Target, a RelE/StbE family addiction module toxin from Coriobacteriia: MSVYELVFTRGAQSEYAALDGSVRNMVDKGLARLRVRPDEIGKQLSGPLASCRELKFRADGLRVIYRIRNGQVCIVDILAIGQRDRGKVFTDAQRRL

Starting binder, a nanobody (VHH): QVQLQESGGGLVQAGGSLRLSCAASGYPHSNDTIAWYRQAPGKEREFVAAIFFYGDYDYADSVKGRFTISRDNAKNTVYLQMNSLKPEDTAVYYCAASVFFFSQPREYWGQGTQVTVSS

Co-folded model of the target and the binder:
Amino acid sequence: MSVYELVFTRGAQSEYAALDGSVRNMVDKGLARLRVRPDEIGKQLSGPLASCRELKFRADGLRVIYRIRNGQVCIVDILAIGQRDRGKVFTDAQRRL
Amino acid sequence: QVQLQESGGGLVQAGGSLRLSCAASGYPHSNDTIAWYRQAPGKEREFVAAIFFYGDYDYADSVKGRFTISRDNAKNTVYLQMNSLKPEDTAVYYCAASVFFFSQPREYWGQGTQVTVSS
Repeated sequence: MSVYELVFTRGAQSEYAALDGSVRNMVDKGLARLRVRPDEIGKQLSGPLASCRELKFRADGLRVIYRIRNGQVCIVDILAIGQRDRGKVFTDAQRRL
Repeated sequence: QVQLQESGGGLVQAGGSLRLSCAASGYPHSNDTIAWYRQAPGKEREFVAAIFFYGDYDYADSVKGRFTISRDNAKNTVYLQMNSLKPEDTAVYYCAASVFFFSQPREYWGQGTQVTVSS
């Protein structure tokens, strides 16, 4: 086990860049934990996203959808960042797999 | 250029204590997440403890209550206080910095320091 490199999809990068200060501070804390122990903090998803996990935040349905890749390089793919609004963040993550 | 140097390893009897240091240069240490990992011969590297950029901590279950991570910002140094050491704590201990900048996360590793716990 190692420190994980975070790799953002283009969509997740745009979503991250659009966060306001207080929300981004909360997301940054979550991202720091993902780099260290990504399998401890998030919840595994099911169905089309069974290879993915979600990190929930207290900001009214905010989610980070991510996937762990273990190999010679330990990577966390950040697939989508957004509100759970009618499942949009999950649909976006699925499209970015 | 970021450089990390571990120190404080050595030989200690079971039940003893050691304090490891991870000294950083080349960037402000107070903005980094620092984590300790260890690797015993023939085993995979495993997580030990972390101190996050926002001041919180995490520990592997195997070391909770025995190890304490701390930071001295004036010295750009993170410490791992290891008490009640056991032979199974024998490993090379590495510190790693997660330098998180908005566009490109980077990681840096020290060379490691040997900890040997004899019975």

The site combined the target's N-terminal residues with a helical stretch that displayed hydrophobic L31, A32 and V36 among charged D28, K29, R33 and R35, followed by R37 in a loop. The nanobody laid CDR2 along that helix, while CDR3 and part of the framework reached toward the N-terminal segment. Numbering is sequential along each chain and follows no antibody scheme.

All structures and outcomes here are computed predictions, untested at the bench. Each candidate was built from and compared with the best design up to that point, called the reference. Mutations are always in the binder.

Candidate 1 combined P105->F and E107->V in CDR3, where the proline had rested on target L6 and the glutamate on target V3. The pair was predicted to be damaging. No reliable binding pose emerged, so the contacts could not explain why. Losing a proline that shaped the loop was one possibility, but either mutation could have been responsible.

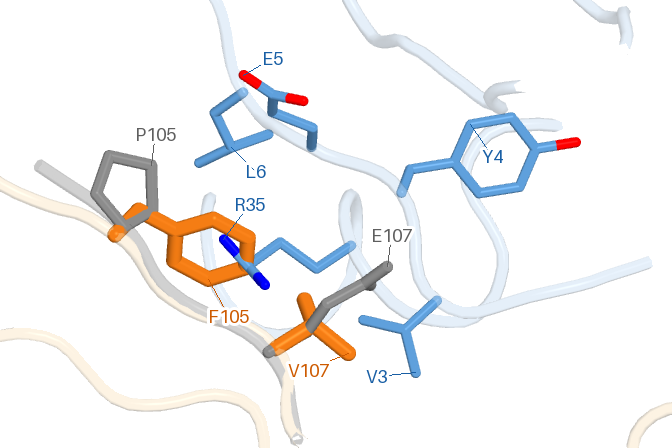
P105->F and E107->V are overlaid on the reference pose near target V3, L6 and R35, with old side chains in gray, new ones in orange and target residues in blue. In every panel, a dashed line is a polar contact in that particular model; only those that persist from model to model count as bonds in the text.

Candidate 2 carried D58->Q, at a CDR2 aspartate that formed a salt bridge with target R37. This was expected to reduce affinity sharply, and the complex could not be modelled with confidence. Glutamine can still form hydrogen bonds but is longer and neutral, which suggested that polarity alone was not enough beside this arginine.

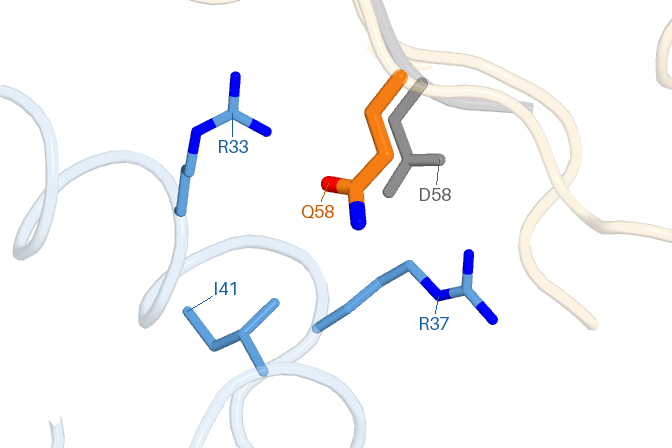
D58->Q is shown with target R33, R37 and I41.

Candidate 3 changed the same partner of target R37 with D58->Y. The mutation was predicted to be highly damaging and left the binder's placement uncertain. An aromatic ring can stack against arginine, but that apparently did not make up for the missing negative charge.

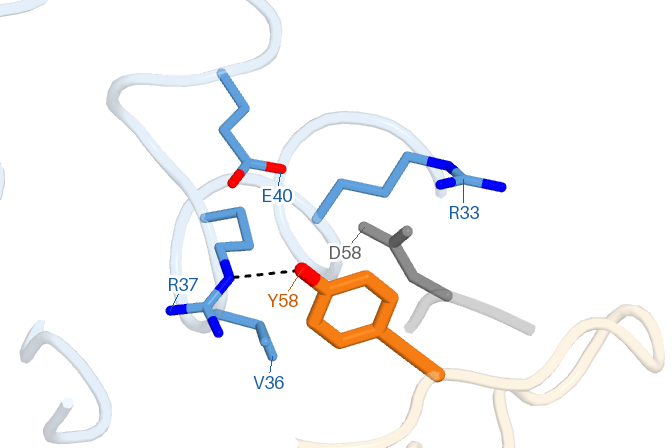
D58->Y appears beside target R33, V36, R37 and E40.

Candidate 4 introduced S98->E in CDR3, where serine had hydrogen-bonded to target R35. A large loss of affinity was predicted, with no dependable pose to inspect. An acid near an arginine looks attractive on paper, but glutamate may have been unable to position its charge well enough to repay the cost of shedding water.

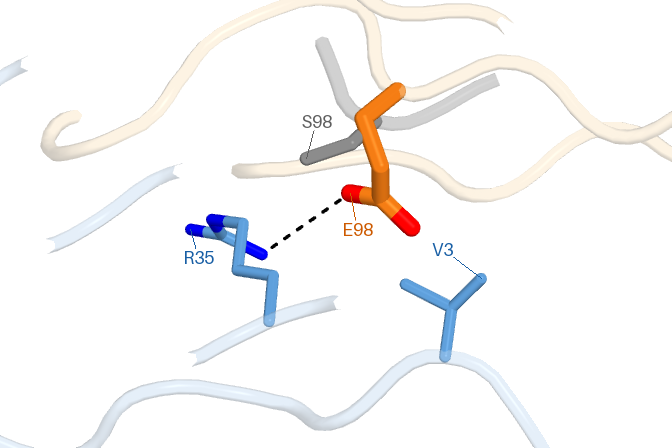
S98->E is shown with target V3 and R35.

Candidate 5 paired F53->W with E107->Y. F53 in CDR2 had lain against target D28, K29 and A32, and E107 against target V3. The pair was predicted to be tolerated, with no real gain, so the reference stayed. W53 covered the same helix residues, while Y107 only grazed target Y4 and R35. Nearby contacts shifted: binder R45, for example, exchanged its backbone hydrogen bond to target M1 for packing on target V3. The larger ring at 53 seemed to do much the same job as the old one.

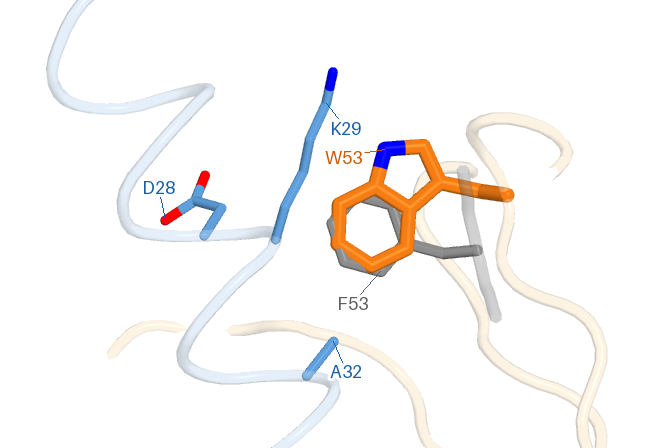
F53->W is shown against target D28, K29 and A32.

Candidate 6 brought together D56->I and S98->Q, replacing a CDR2 salt bridge partner of target R33 and the serine bonded to target R35. Affinity was expected to fall steeply, and no trustworthy pose was found. Isoleucine cannot pair with arginine's charge, a plausible cause, although the glutamine could also have contributed.

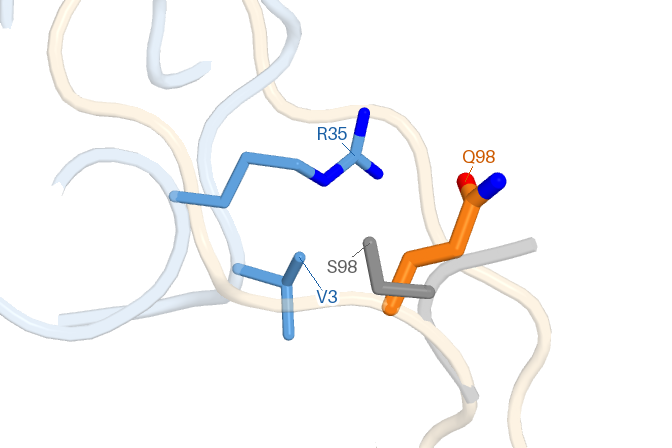
S98->Q is overlaid on the reference pose beside target V3 and R35.

Candidate 7 made Y59->K in CDR2, at a residue whose backbone hydrogen-bonded to target R37. The mutation was predicted to be roughly neutral and was not kept. K59 retained that bond, although binder F100 and P105 lost touch with target L6. A contact made through the main chain probably placed few demands on the side chain.

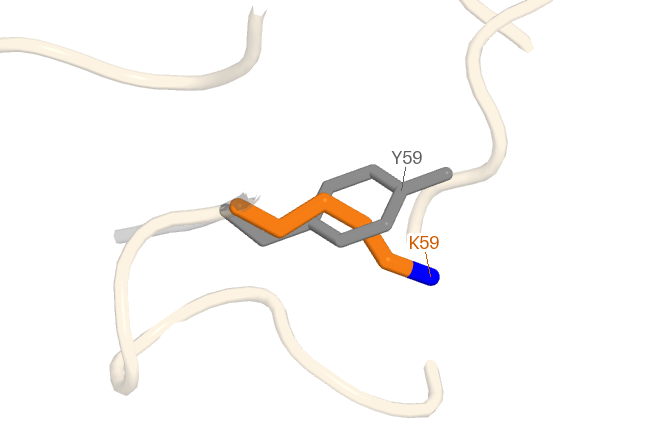
Y59->K is shown with no target residue near enough to be drawn.

Candidate 8 combined F52->A and F102->Y. F52 in CDR2 had covered target A32, R33 and V36, while F102 in CDR3 touched target Y16 and R24. Together they were predicted to be severely damaging, and the binding mode became unclear. Alanine would leave much of that helix patch uncovered, though an effect of the new hydroxyl at 102 could not be excluded.

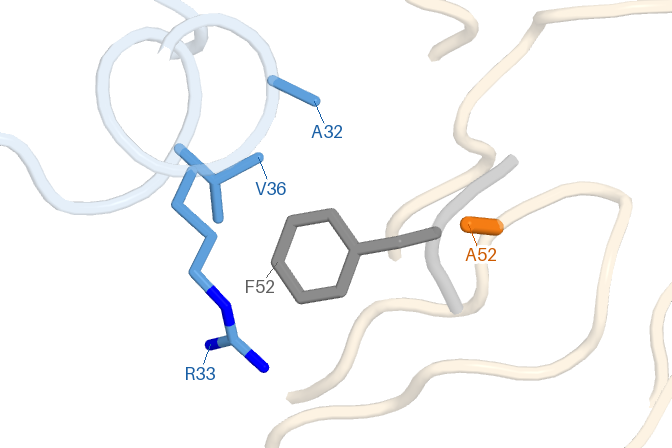
F52->A is overlaid on the reference pose with target A32, R33 and V36.

Candidate 9 carried F52->I and Y59->E, altering the ring over target A32, R33 and V36 and the residue whose backbone held target R37. This was expected to reduce affinity greatly. No convincing complex resulted. Isoleucine is hydrophobic but lacks the broad, flat face of phenylalanine, so shape may have mattered, although this candidate alone could not separate the two mutations.

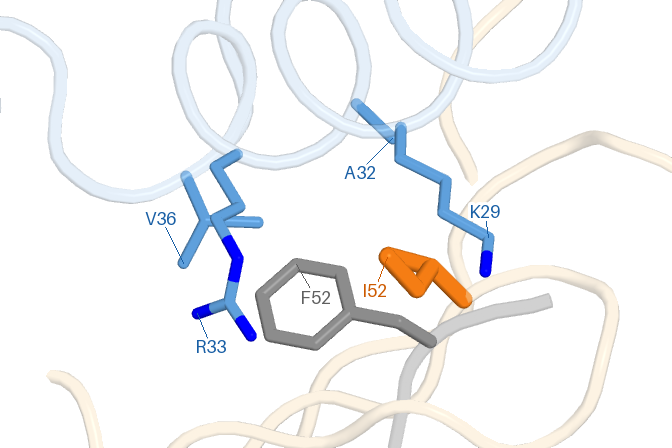
F52->I is shown among target K29, A32, R33 and V36.

Candidate 10 changed neighbouring CDR3 residues with V99->S and F100->R. V99 had made no consistent target contact, and F100 had leaned on target L6 and L31. The pair was expected to enhance affinity substantially, and it became the reference. R100 formed a salt bridge with target D28, while S99 brushed target R35. Elsewhere in the loop, F102 gained contact with target L6 as P105 lost it, and S98 gave up its hydrogen bond to target R35. The new charge pair and a resettled loop were both plausible sources of the gain, and neither mutation could be credited alone.

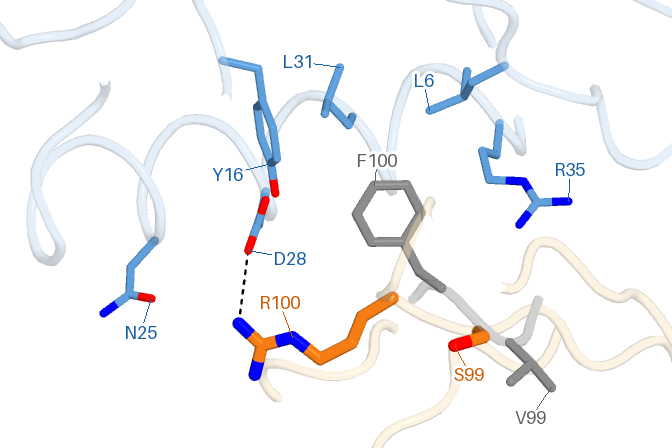
V99->S and F100->R are shown with target L6, Y16, N25, D28, L31 and R35.

Candidate 11 added F53->L and Y54->F to that new reference. F53 had contacted target D28, K29 and A32, while Y54 lay along target K29 and hydrogen-bonded to target R33. These mutations were predicted to be very damaging, with no well-defined pose. Both look conservative, yet one removed an aromatic face and the other a bonding hydroxyl, and either loss could have loosened CDR2 from the helix.

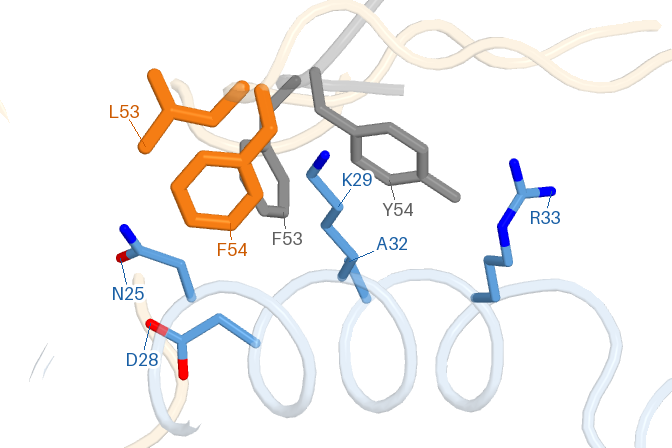
F53->L and Y54->F appear with target N25, D28, K29, A32 and R33.

Candidate 12 combined Y54->G and D56->N, at the tyrosine touching target K29 and R33 and the aspartate paired with that same arginine. A major drop in affinity was expected, and the binder could not be placed reliably. The likely problem was weaker engagement of target R33, since glycine has no side chain and asparagine keeps aspartate's shape without its charge.

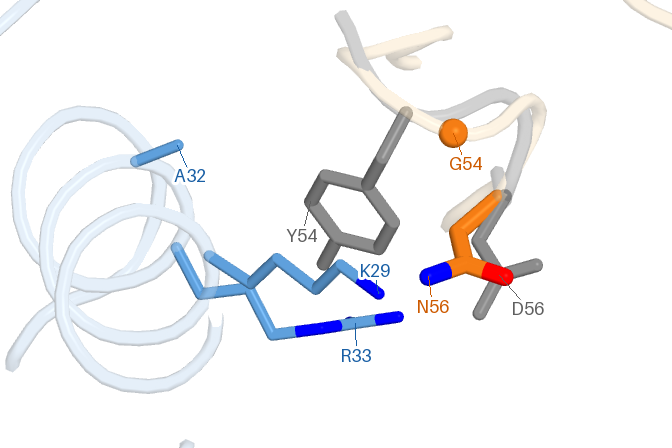
Y54->G and D56->N are overlaid on the reference pose near target K29, A32 and R33.

Candidate 13 made only D56->W, replacing the acid that bridged to target R33. It was predicted to be strongly damaging and gave no credible pose. Tryptophan's bulk may have played a part, but loss of the negative charge was the feature it shared with the earlier isoleucine and asparagine variants.

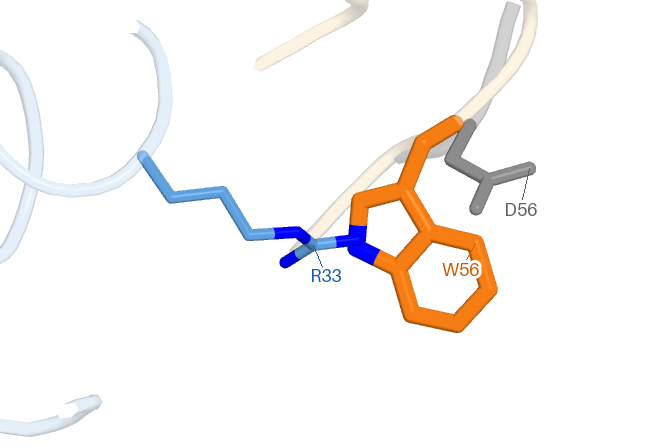
D56->W is overlaid on the reference pose next to target R33.

Candidate 14 introduced E107->M, at a glutamate that in the current reference formed a salt bridge with target R35. The mutation was expected to reduce affinity. Methionine settled against target V3 and R35, and binder S98 also gained packing on that arginine, while framework Y37 lost target M1 and S2. The added packing apparently did not compensate for the lost charge pair and N-terminal contacts.

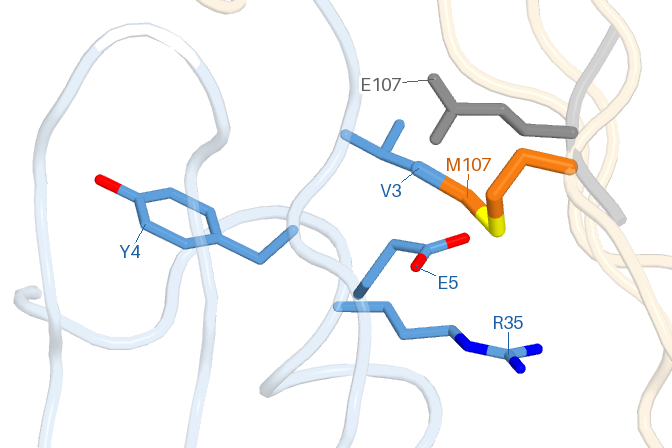
E107->M is shown with target V3, Y4, E5 and R35.

Candidate 15 carried Y59->E alone, at the residue bonded through its backbone to target R37. Predicted affinity was essentially unchanged, and the reference was retained. The backbone bond survived, as it had with lysine. Tolerance of either charge here pointed to F52->I as the main problem in candidate 9, although that candidate had a different CDR3.

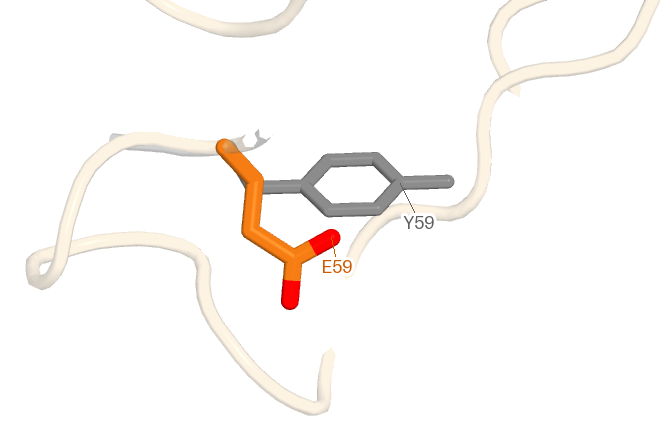
Y59->E is shown without target residues, as none lay close enough to draw.

Candidate 16 made F52->V, at the ring that covered target A32, R33 and V36. On its own, this was predicted to be highly damaging, and no pose could be assigned with confidence. Alongside the alanine and isoleucine variants, it suggested that smaller aliphatic side chains could not span this patch.

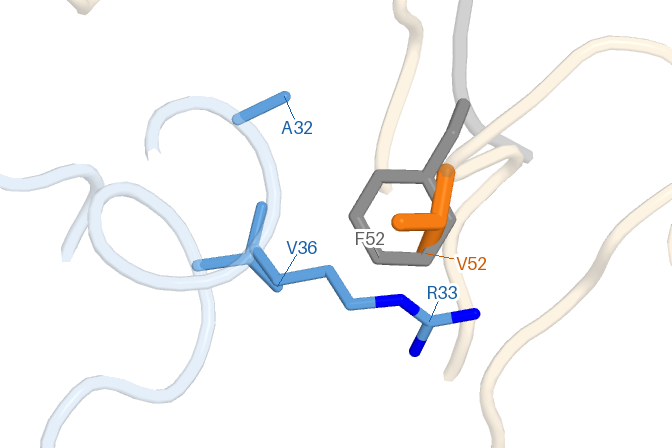
F52->V is overlaid on the reference pose with target A32, R33 and V36.

Candidate 17 combined D56->Q and D58->Y, replacing the acids paired with target R33 and R37. The mutations were expected to reduce affinity markedly, and the modelled arrangement was unreliable. This fitted the earlier results at both positions, probably because CDR2 no longer offered those charges to the target's arginines.

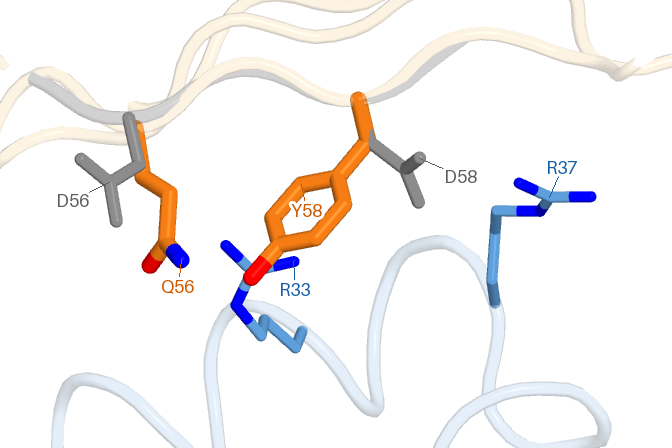
D56->Q and D58->Y are overlaid on the reference pose beside target R33 and R37.

Candidate 18 introduced S98->Y, at a serine that by then only skimmed target V3 and R35. It was predicted to be advantageous and became the reference. Y98 lay against target R35, and the framework shifted its hold on the N-terminus. Binder E44 gained a hydrogen bond to target S2, while binder R45 and F47 picked up target V3 and M1, respectively. In exchange, binder Y37 lost target M1 and S2, and binder R45 lost its backbone bond to target M1. A flat ring may have suited the side of target R35 better than glutamate or glutamine, though those were tried before CDR3 had changed.

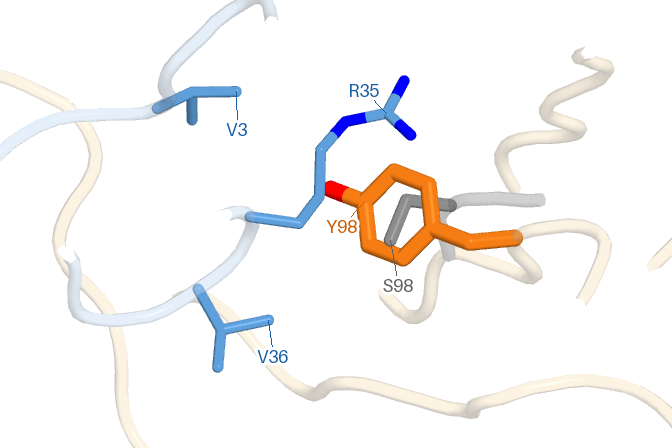
S98->Y is shown with target V3, R35 and V36.

The best design overall was candidate 18, carrying S98->Y, V99->S and F100->R: QVQLQESGGGLVQAGGSLRLSCAASGYPHSNDTIAWYRQAPGKEREFVAAIFFYGDYDYADSVKGRFTISRDNAKNTVYLQMNSLKPEDTAVYYCAAYSRFFSQPREYWGQGTQVTVSS

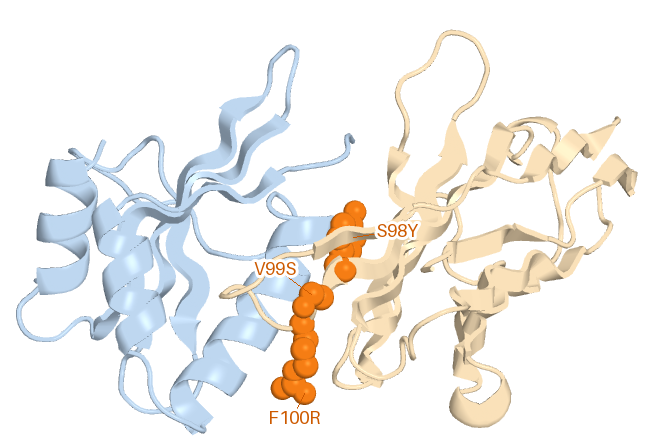
The whole final complex is shown with the target in pale blue, the binder in pale orange and side chains that differ from the start as orange spheres.

This design was expected to bind much more strongly than the start, although its interface was modelled with only moderate confidence. Its R100 hydrogen-bonded to target N25 instead of pairing with target D28, so that arginine's exact partner remained uncertain. Binder F102 sat in a broad patch formed by target L6, F8, Y16, D28, L31 and A32.

For this target, the predictions favored an aromatic, acidic CDR2: F52 over target A32, R33 and V36, aspartates at 56 and 58 facing target R33 and R37, and probably an aromatic residue at 53 and tyrosine at 54, which were changed only in combinations. Position 59 bound through its backbone and accepted either charge. In CDR3, they favored tyrosine at 98 and glutamate at 107 around target R35, together with the S99 and R100 pair. They argued against shrinking F52, neutralizing either of those CDR2 aspartates, trading E107 for methionine, or assuming that any acid placed near a target arginine would help.